Scientist: The target is a DUF2190 family protein from Pseudomonadota: MKNFVQHGATVTVTAPEDVLSGDGVLVGSLFGVSASDATAGAEVEVVTQGVFDITKSTSAFTQGQKVYWAAASKNVTGTASGNILIGVAVAAAASGDATARVRLNGSF

The starting nanobody, numbered sequentially along its chain, is: EVQLVESGGGLVQPGRSLTLSCAASGFTVSRRLMGWYRQAPGKQRELVAAIRHQYTQYADSVKGRFTISRDNAKNSIYLQMNSLRPEDTALYYCAAHDLMLRETYWGQGTQVTVSS

Backbone model:
């Protein structure tokens, strides 16, 4: 297949800011979890599919709830307005939990 | 071995301030999601403040009064607690979240009691 570049589960982006491995990274409408550390402007691989523990807002999530990335706070929220849908919570997360387990939808 | 040691708790009057410290060993605090949690009697443990890289977040009940900070040279995080209220009374825990290993490490806790 001459036009195949790579599987779409992991893609290379230019880091929009300093990132650490495991951070959520948003570039335009593309969201993924960073596979490595990178400084702003460097290339970094982000994983766009899979289940990840991601930093969560202080709201509670129920299992199966849609979750969104809040670019301003760099965390996952249950609030749709102003945020980007990234997937669903695969388990409930209490308001006092720092992370939520999220299955990325991979549809950006 | 990962260890987290909290200090700075105590009995204080409402309206006063305390600074909690958490010294870490066995990992670098700048490479983790670090947090302060608290647990009041009869309640579940709740996130008070978290720091990762340059980003911070706070529980609504403490915004504007509490500040989390990190000192990479001392491998420590701090919680500056101002304008303390009786409802801030709790056992305060330092936590380190390893998102890659999906593990959370907890300190022993330090008691903060706000009472006249």
């Amino acid at each position: 297949m001459k036009n195949f570049v790579q599987h779409g589960a992991t893609v290379t982006v230019t880091a929009p800011e300093d990132v650490l491995s495991g951070d959520g990274v948003l570039v335009g409408s593309l969201f993924g979890v960073s596979a490595s550390d990178a400084t702003a402007g460097a290339e970094v691989e982000v994983v766009t599919q899979g289940v990840f523990d991601i930093t969560k807002s202080t709201s509670a999530f129920t299992q199966g709830q849609k979750v969104y990335w809040a670019a301003a706070s760099k965390n996952v929220t249950g609030t749709a307005s102003g945020n980007i849908l990234i997937g669903v919570a695969v388990a409930a997360a209490a308001s006092g939990d720092a992370t939520a387990r999220v299955r990325l939808n991979g549809s950006f | 071995e990962v260890q987290l040691v909290e200090s700075g708790g105590g009995l204080v009057q409402p309206g006063r301030s305390l600074t909690l410290s958490c010294a870490a060993s066995g990992f670098t605090v700048s490479r983790r999601l670090m947090g302060w949690y608290r647990q009041a009697p009869g309640k579940q443990r709740e996130l008070v403040a978290a720091i990762r890289h340059q980003y911070t977040q706070y529980a609504d009940s403490v915004k504007g009064r509490f500040t989390i900070s990190r000192d990479n040279a001392k491998n420590s995080i701090y919680l500056q607690m101002n304008s303390l209220r009786p409802e801030d009374t709790a056992l305060y825990y330092c936590a380190a979240h390893d998102l890659m290993l999906r593990e959370t490490y907890w300190g022993q806790g330090t008691q903060v009691t706000v009472s006249s």

Colleague: All structures and outcomes here are computed predictions, with no binding measured.

Scientist: Is the binder with Leu33 to Phe and Leu99 to Tyr a weaker or stronger partner for the target?

Colleague: Weaker, the prediction suggests. Leu33 in CDR1 rests against target Thr55, and Leu99 in CDR3 against target Asp53 and Thr99. Aromatic rings may be too bulky here, but no reliable pose emerges to show it.

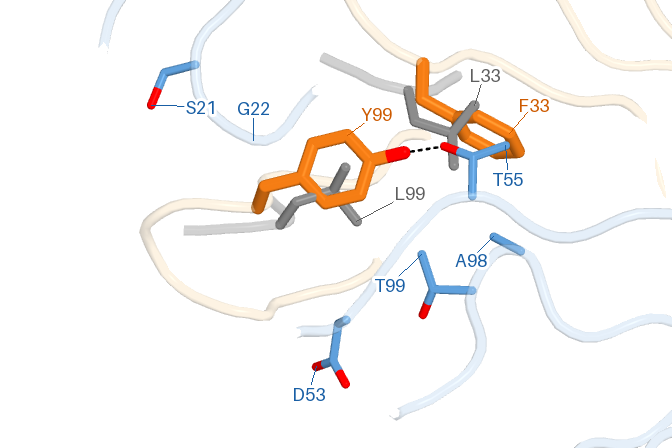
Leu33 to Phe and Leu99 to Tyr, with old side chains gray, new ones orange, and target residues including Asp53, Thr55 and Thr99 blue. The close-ups each come from a single predicted structure, whose polar contacts are dashed; the discussion ignores those that don't recur across predictions.

Scientist: Is it true that Ser30 to Trp with His53 to Asn would leave binding unaffected?

Colleague: No, predicted binding drops. Ser30 grazes target Leu20, while His53 in CDR2 lies against target Asp18 and Leu20. The design cannot be placed confidently, and neither replacement can be blamed individually.

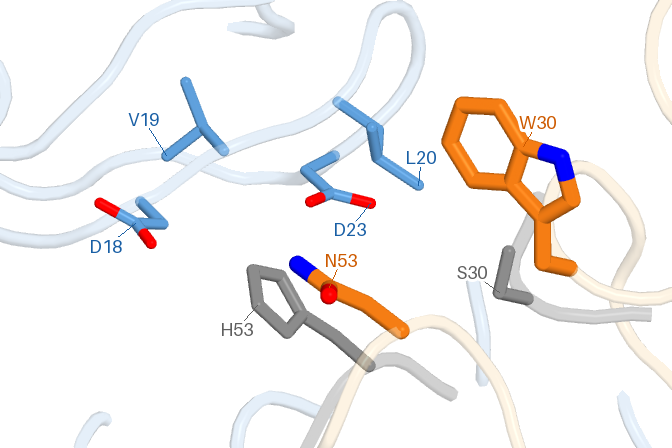
Ser30 to Trp and His53 to Asn, near target Asp18 and Leu20.

Scientist: Does Arg31 to Lys improve affinity?

Colleague: Yes, computed affinity improves, making this the incumbent. Both side chains form a salt bridge from CDR1 to target Asp37. Elsewhere, binder Met100 gains contact with target Ser21, while binder Leu99 eases off target Thr99. Perhaps the shorter lysine lets the loops settle differently while preserving the charge pair.

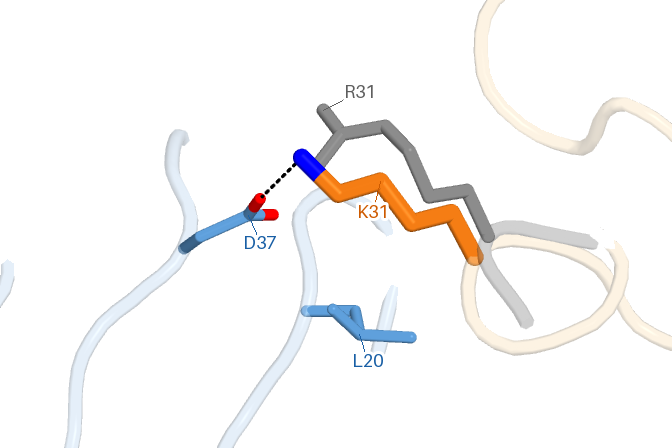
Arg31 to Lys, with target Leu20 and Asp37.

Scientist: Explain whether Arg52 to Ser with Tyr55 to Ala gains or loses affinity against the incumbent.

Colleague: It loses predicted affinity. In CDR2, Arg52 leans on target Leu20, hydrogen-bonds to the backbone of target Ser21 and pairs with target Asp23. Tyr55 hydrogen-bonds to target Glu17 and lies against target Lys74. Small side chains probably cannot reach these partners, though the new pose is uncertain.

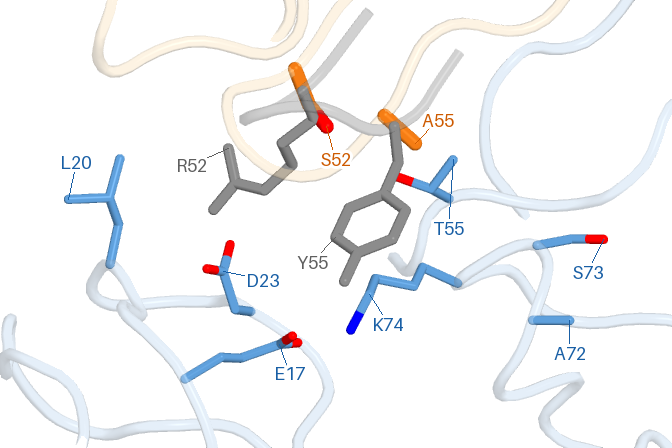
Arg52 to Ser and Tyr55 to Ala, with target Glu17, Leu20, Asp23 and Lys74.

Scientist: Is the Lys31 to Asn design expected to keep, gain or lose binding?

Colleague: It is expected to lose binding, and has no dependable pose. Neutral asparagine cannot form lysine's salt bridge with target Asp37. Since arginine also makes that bridge, the position seems to suit a long, positive side chain.

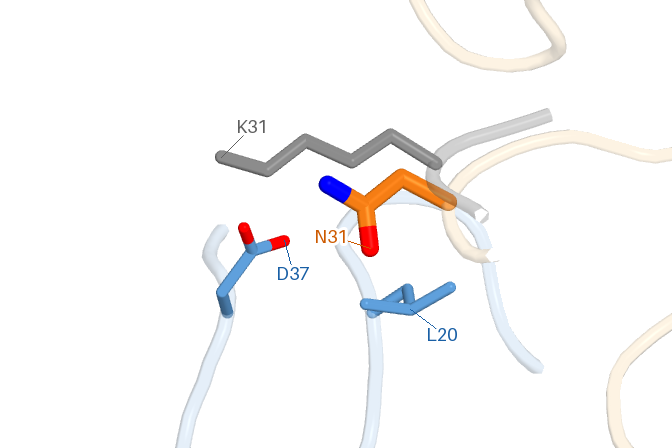
Lys31 to Asn, beside target Leu20 and Asp37.

Scientist: Gain, loss or no change from Arg52 to Gly?

Colleague: A large predicted loss, with no trustworthy placement. Glycine has no side chain to offer target Leu20, Ser21 or Asp23, and may also loosen the loop. This lone replacement points to the arginine as an anchor.

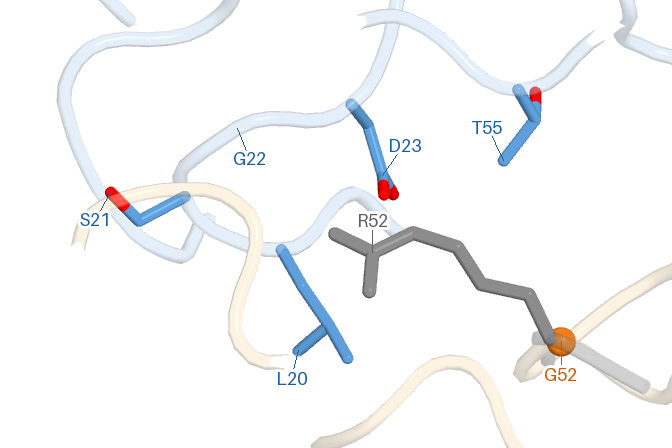
Arg52 to Gly, with target Leu20, Ser21 and Asp23.

Scientist: Does Tyr55 to Gln with Leu99 to Gln make a weaker or stronger partner?

Colleague: Much weaker, by prediction. In the incumbent, Tyr55 engages target Glu17 and Lys74, whereas Leu99 only brushes target Gly22, Asp53, Thr55 and Thr99. Polar, flexible glutamine may substitute poorly for the ring or the leucine, but the pose is unresolved and the effects are inseparable.

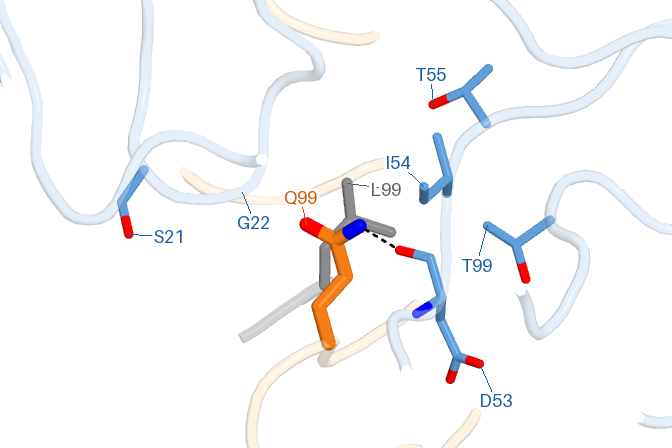
Leu99 to Gln, among target Gly22, Asp53, Thr55 and Thr99.

Scientist: Would His53 to Tyr with Tyr58 to Phe leave binding unaffected?

Colleague: No, modelled binding falls. The incumbent's His53 touches target Val19 and Leu20 and hydrogen-bonds to target Asp23, while its Tyr58 skims target Thr58. The larger ring at 53 might crowd its neighbors, or the hydroxyl at 58 might matter; without a credible pose, both remain guesses.

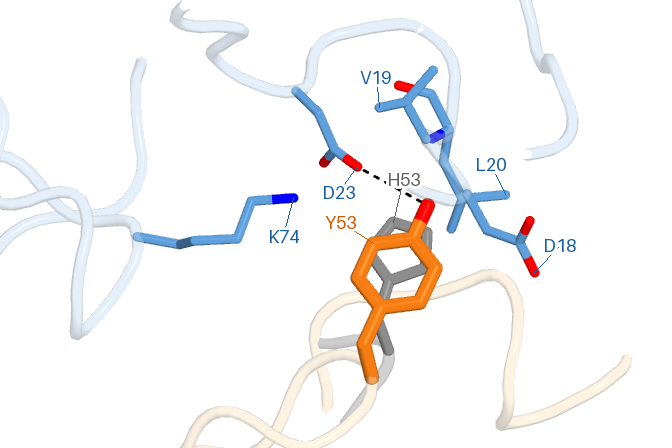
His53 to Tyr, near target Val19, Leu20 and Asp23.

Scientist: Can you tell me whether Arg102 to Tyr improves affinity?

Colleague: No, predicted affinity is about steady, so the incumbent stays. Arg102 in CDR3 contacts target Asp53 but sits near the similarly charged target Arg101. Tyrosine hydrogen-bonds to the backbone of target Val51 and nestles against target Phe52, Asp53 and Arg101, while binder Leu99 regains target Thr99. These added contacts do not explain the unchanged outcome.

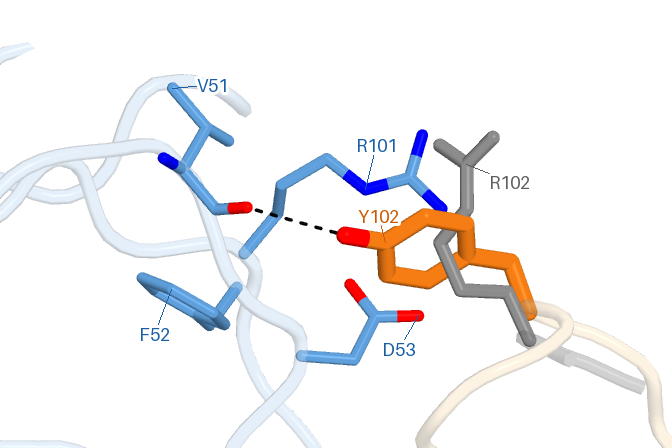
Arg102 to Tyr, with target Val51, Phe52, Asp53 and Arg101.

Scientist: Does Leu33 to Tyr gain or lose affinity compared with the incumbent?

Colleague: It loses computed affinity. Leucine fits against target Thr55 and Ala98, while the tyrosine design finds no convincing pose. Together with the earlier design containing phenylalanine here, this suggests limited room for a ring.

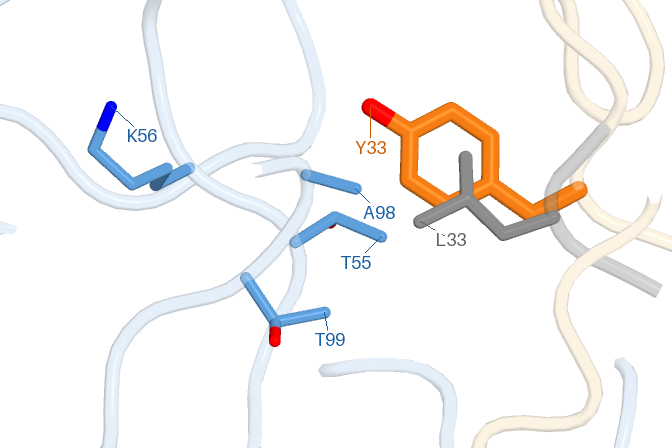
Leu33 to Tyr, beside target Thr55 and Ala98.

Scientist: Should we expect Arg102 to Met to keep, gain or lose binding?

Colleague: A gain is predicted, and this becomes the incumbent. Methionine lies along target Val51, Phe52, Asp53 and Arg101, although binder Tyr55 loses its hydrogen bond to target Glu17. Relieving arginine's charge repulsion may help, but tyrosine does that too, so methionine's flexible, nonpolar fit plausibly matters.

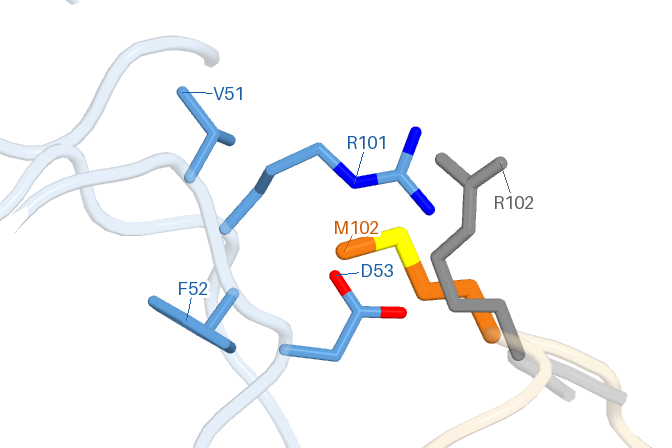
Arg102 to Met, with target Val51, Phe52, Asp53 and Arg101.

Scientist: Gain, loss or no change from Ala59 to Gln?

Colleague: Essentially no change in the prediction, so alanine stays. It has no consistent target contact, and glutamine only just reaches target Thr58, suggesting a peripheral position. Binder Tyr55 recovers its hydrogen bond to target Glu17 without evident benefit.

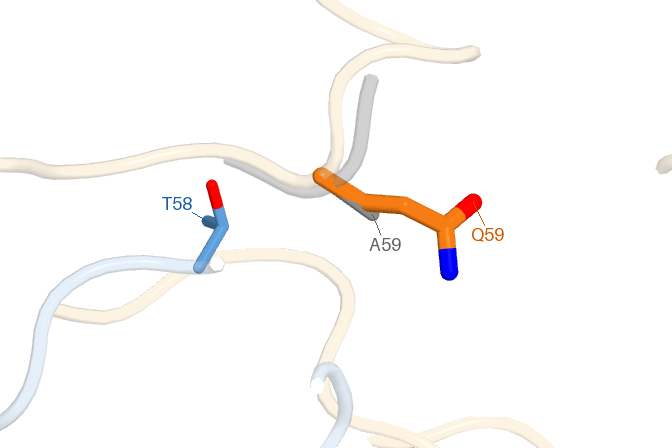
Ala59 to Gln, near target Thr58.

Scientist: Is the design with Gln54 to Lys and Gln57 to Leu a weaker or stronger partner?

Colleague: Stronger, as modelled, and both replacements carry forward. Gln54 has no stable contact, whereas lysine brings a positive charge just within reach of target Glu17. Position 57 trades a hydrogen bond to the backbone of target Lys56 for packing against target Ser57 and Thr58. Binder Arg52, Tyr55 and His97 also pick up contacts with target Leu20, Glu17 and Thr99, respectively. Either replacement could be responsible.

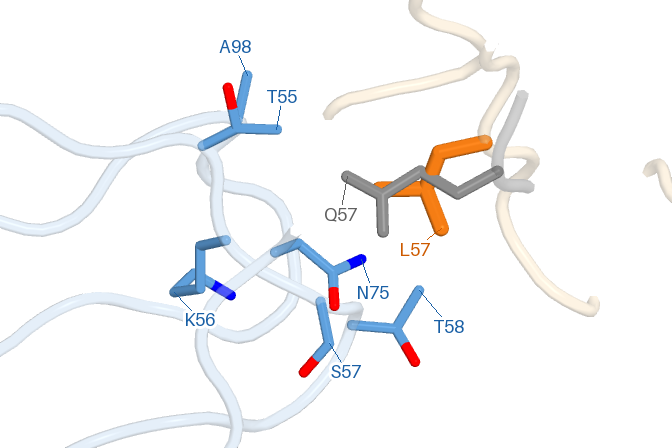
Gln57 to Leu, with target Lys56, Ser57 and Thr58.

Scientist: Is it true that His53 to Ser with Glu103 to Leu leaves binding unaffected?

Colleague: No, predicted binding rises, giving a new incumbent. Serine gives up histidine's contact with target Leu20, and neither residue at 103 steadily touches the target. The contacts do not account for this gain.

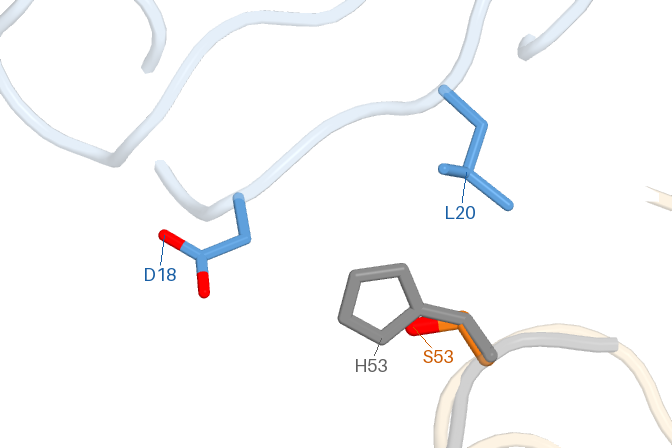
His53 to Ser, near target Asp18 and Leu20.

Scientist: Does Arg52 to Leu with Met100 to Val improve affinity?

Colleague: No, computed affinity drops sharply, and the pose becomes unreliable. Leucine cannot reproduce arginine's hydrogen bond to target Ser21 or its salt bridge with target Asp23. Valine may fall short of target Ser21 and Gly22, where methionine rests. The result fits the earlier losses at 52, though valine may contribute.

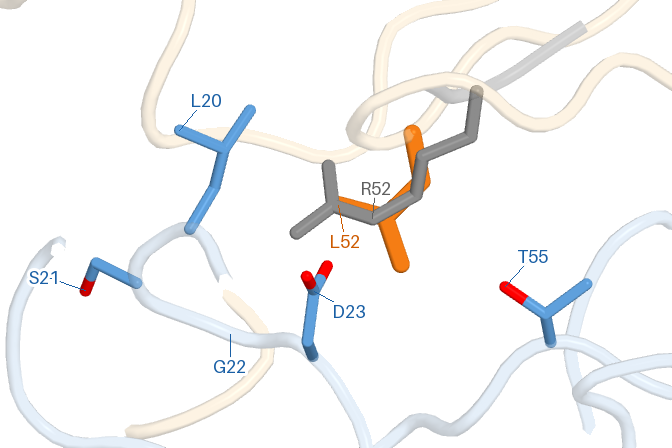
Arg52 to Leu, with target Leu20, Ser21 and Asp23.

Scientist: Explain whether His97 to Trp with Leu101 to Trp gains or loses affinity against the incumbent.

Colleague: It loses a great deal of predicted affinity. Position 97 still touches target Ala98, and 101 still has no regular partner. However, binder Leu33 parts from target Thr55 and Ala98, and framework Leu47 loses its backbone hydrogen bond with target Gly96, whose backbone bonds to binder Tyr37 instead. The added bulk may shift how the nanobody sits.

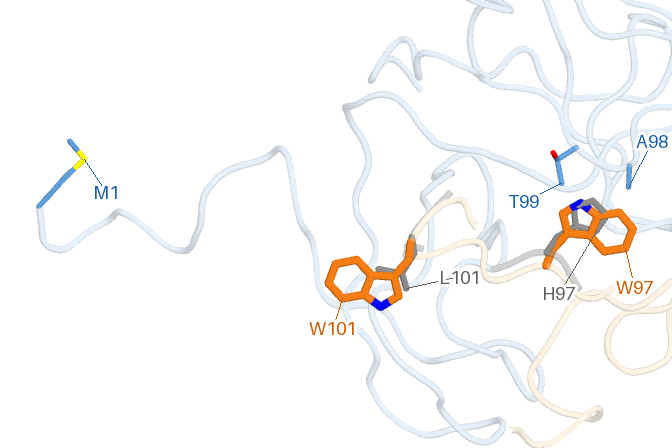
His97 to Trp and Leu101 to Trp, with target Met1, Ala98 and Thr99.

Scientist: Which design comes out best overall?

Colleague: The one combining Arg31 to Lys, His53 to Ser, Gln54 to Lys, Gln57 to Leu, Arg102 to Met and Glu103 to Leu. It is predicted to be far better than the start, with moderate confidence in its interface.

Its sequence is: EVQLVESGGGLVQPGRSLTLSCAASGFTVSKRLMGWYRQAPGKQRELVAAIRSKYTLYADSVKGRFTISRDNAKNSIYLQMNSLRPEDTALYYCAAHDLMLMLTYWGQGTQVTVSS

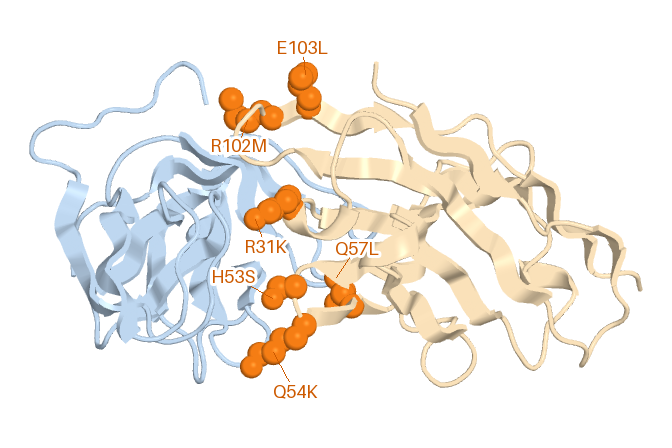
The whole final complex, with the target pale blue, the binder pale orange and side chains that differ from the start as orange spheres.

Scientist: What does this target want from a binder?

Colleague: The predictions favor positive side chains facing its acidic residues: binder Arg52 at target Asp23, Lys31 at target Asp37 and, less certainly, Lys54, which forms a salt bridge with target Glu17 in the final design. Binder Tyr55 adds a hydrogen bond to that glutamate and a ring against target Lys74.

Around these, they favor nonaromatic, hydrophobic packing: binder Leu33 on target Thr55 and Ala98, Leu57 on target Ser57 and Thr58, Leu99 on target Asp53, Met100 on target Ser21 and Gly22, and Met102 beside target Arg101. The best design also keeps binder Leu47's backbone bond to target Gly96. Support for the replacements at 53, 54, 57 and 103 comes only from pairs.

The predictions argue against removing binder Arg52, neutralizing position 31 or putting a ring at 33. On paired evidence alone, they also discourage replacing Tyr55 or Leu99, or loading 97 and 101 with tryptophan.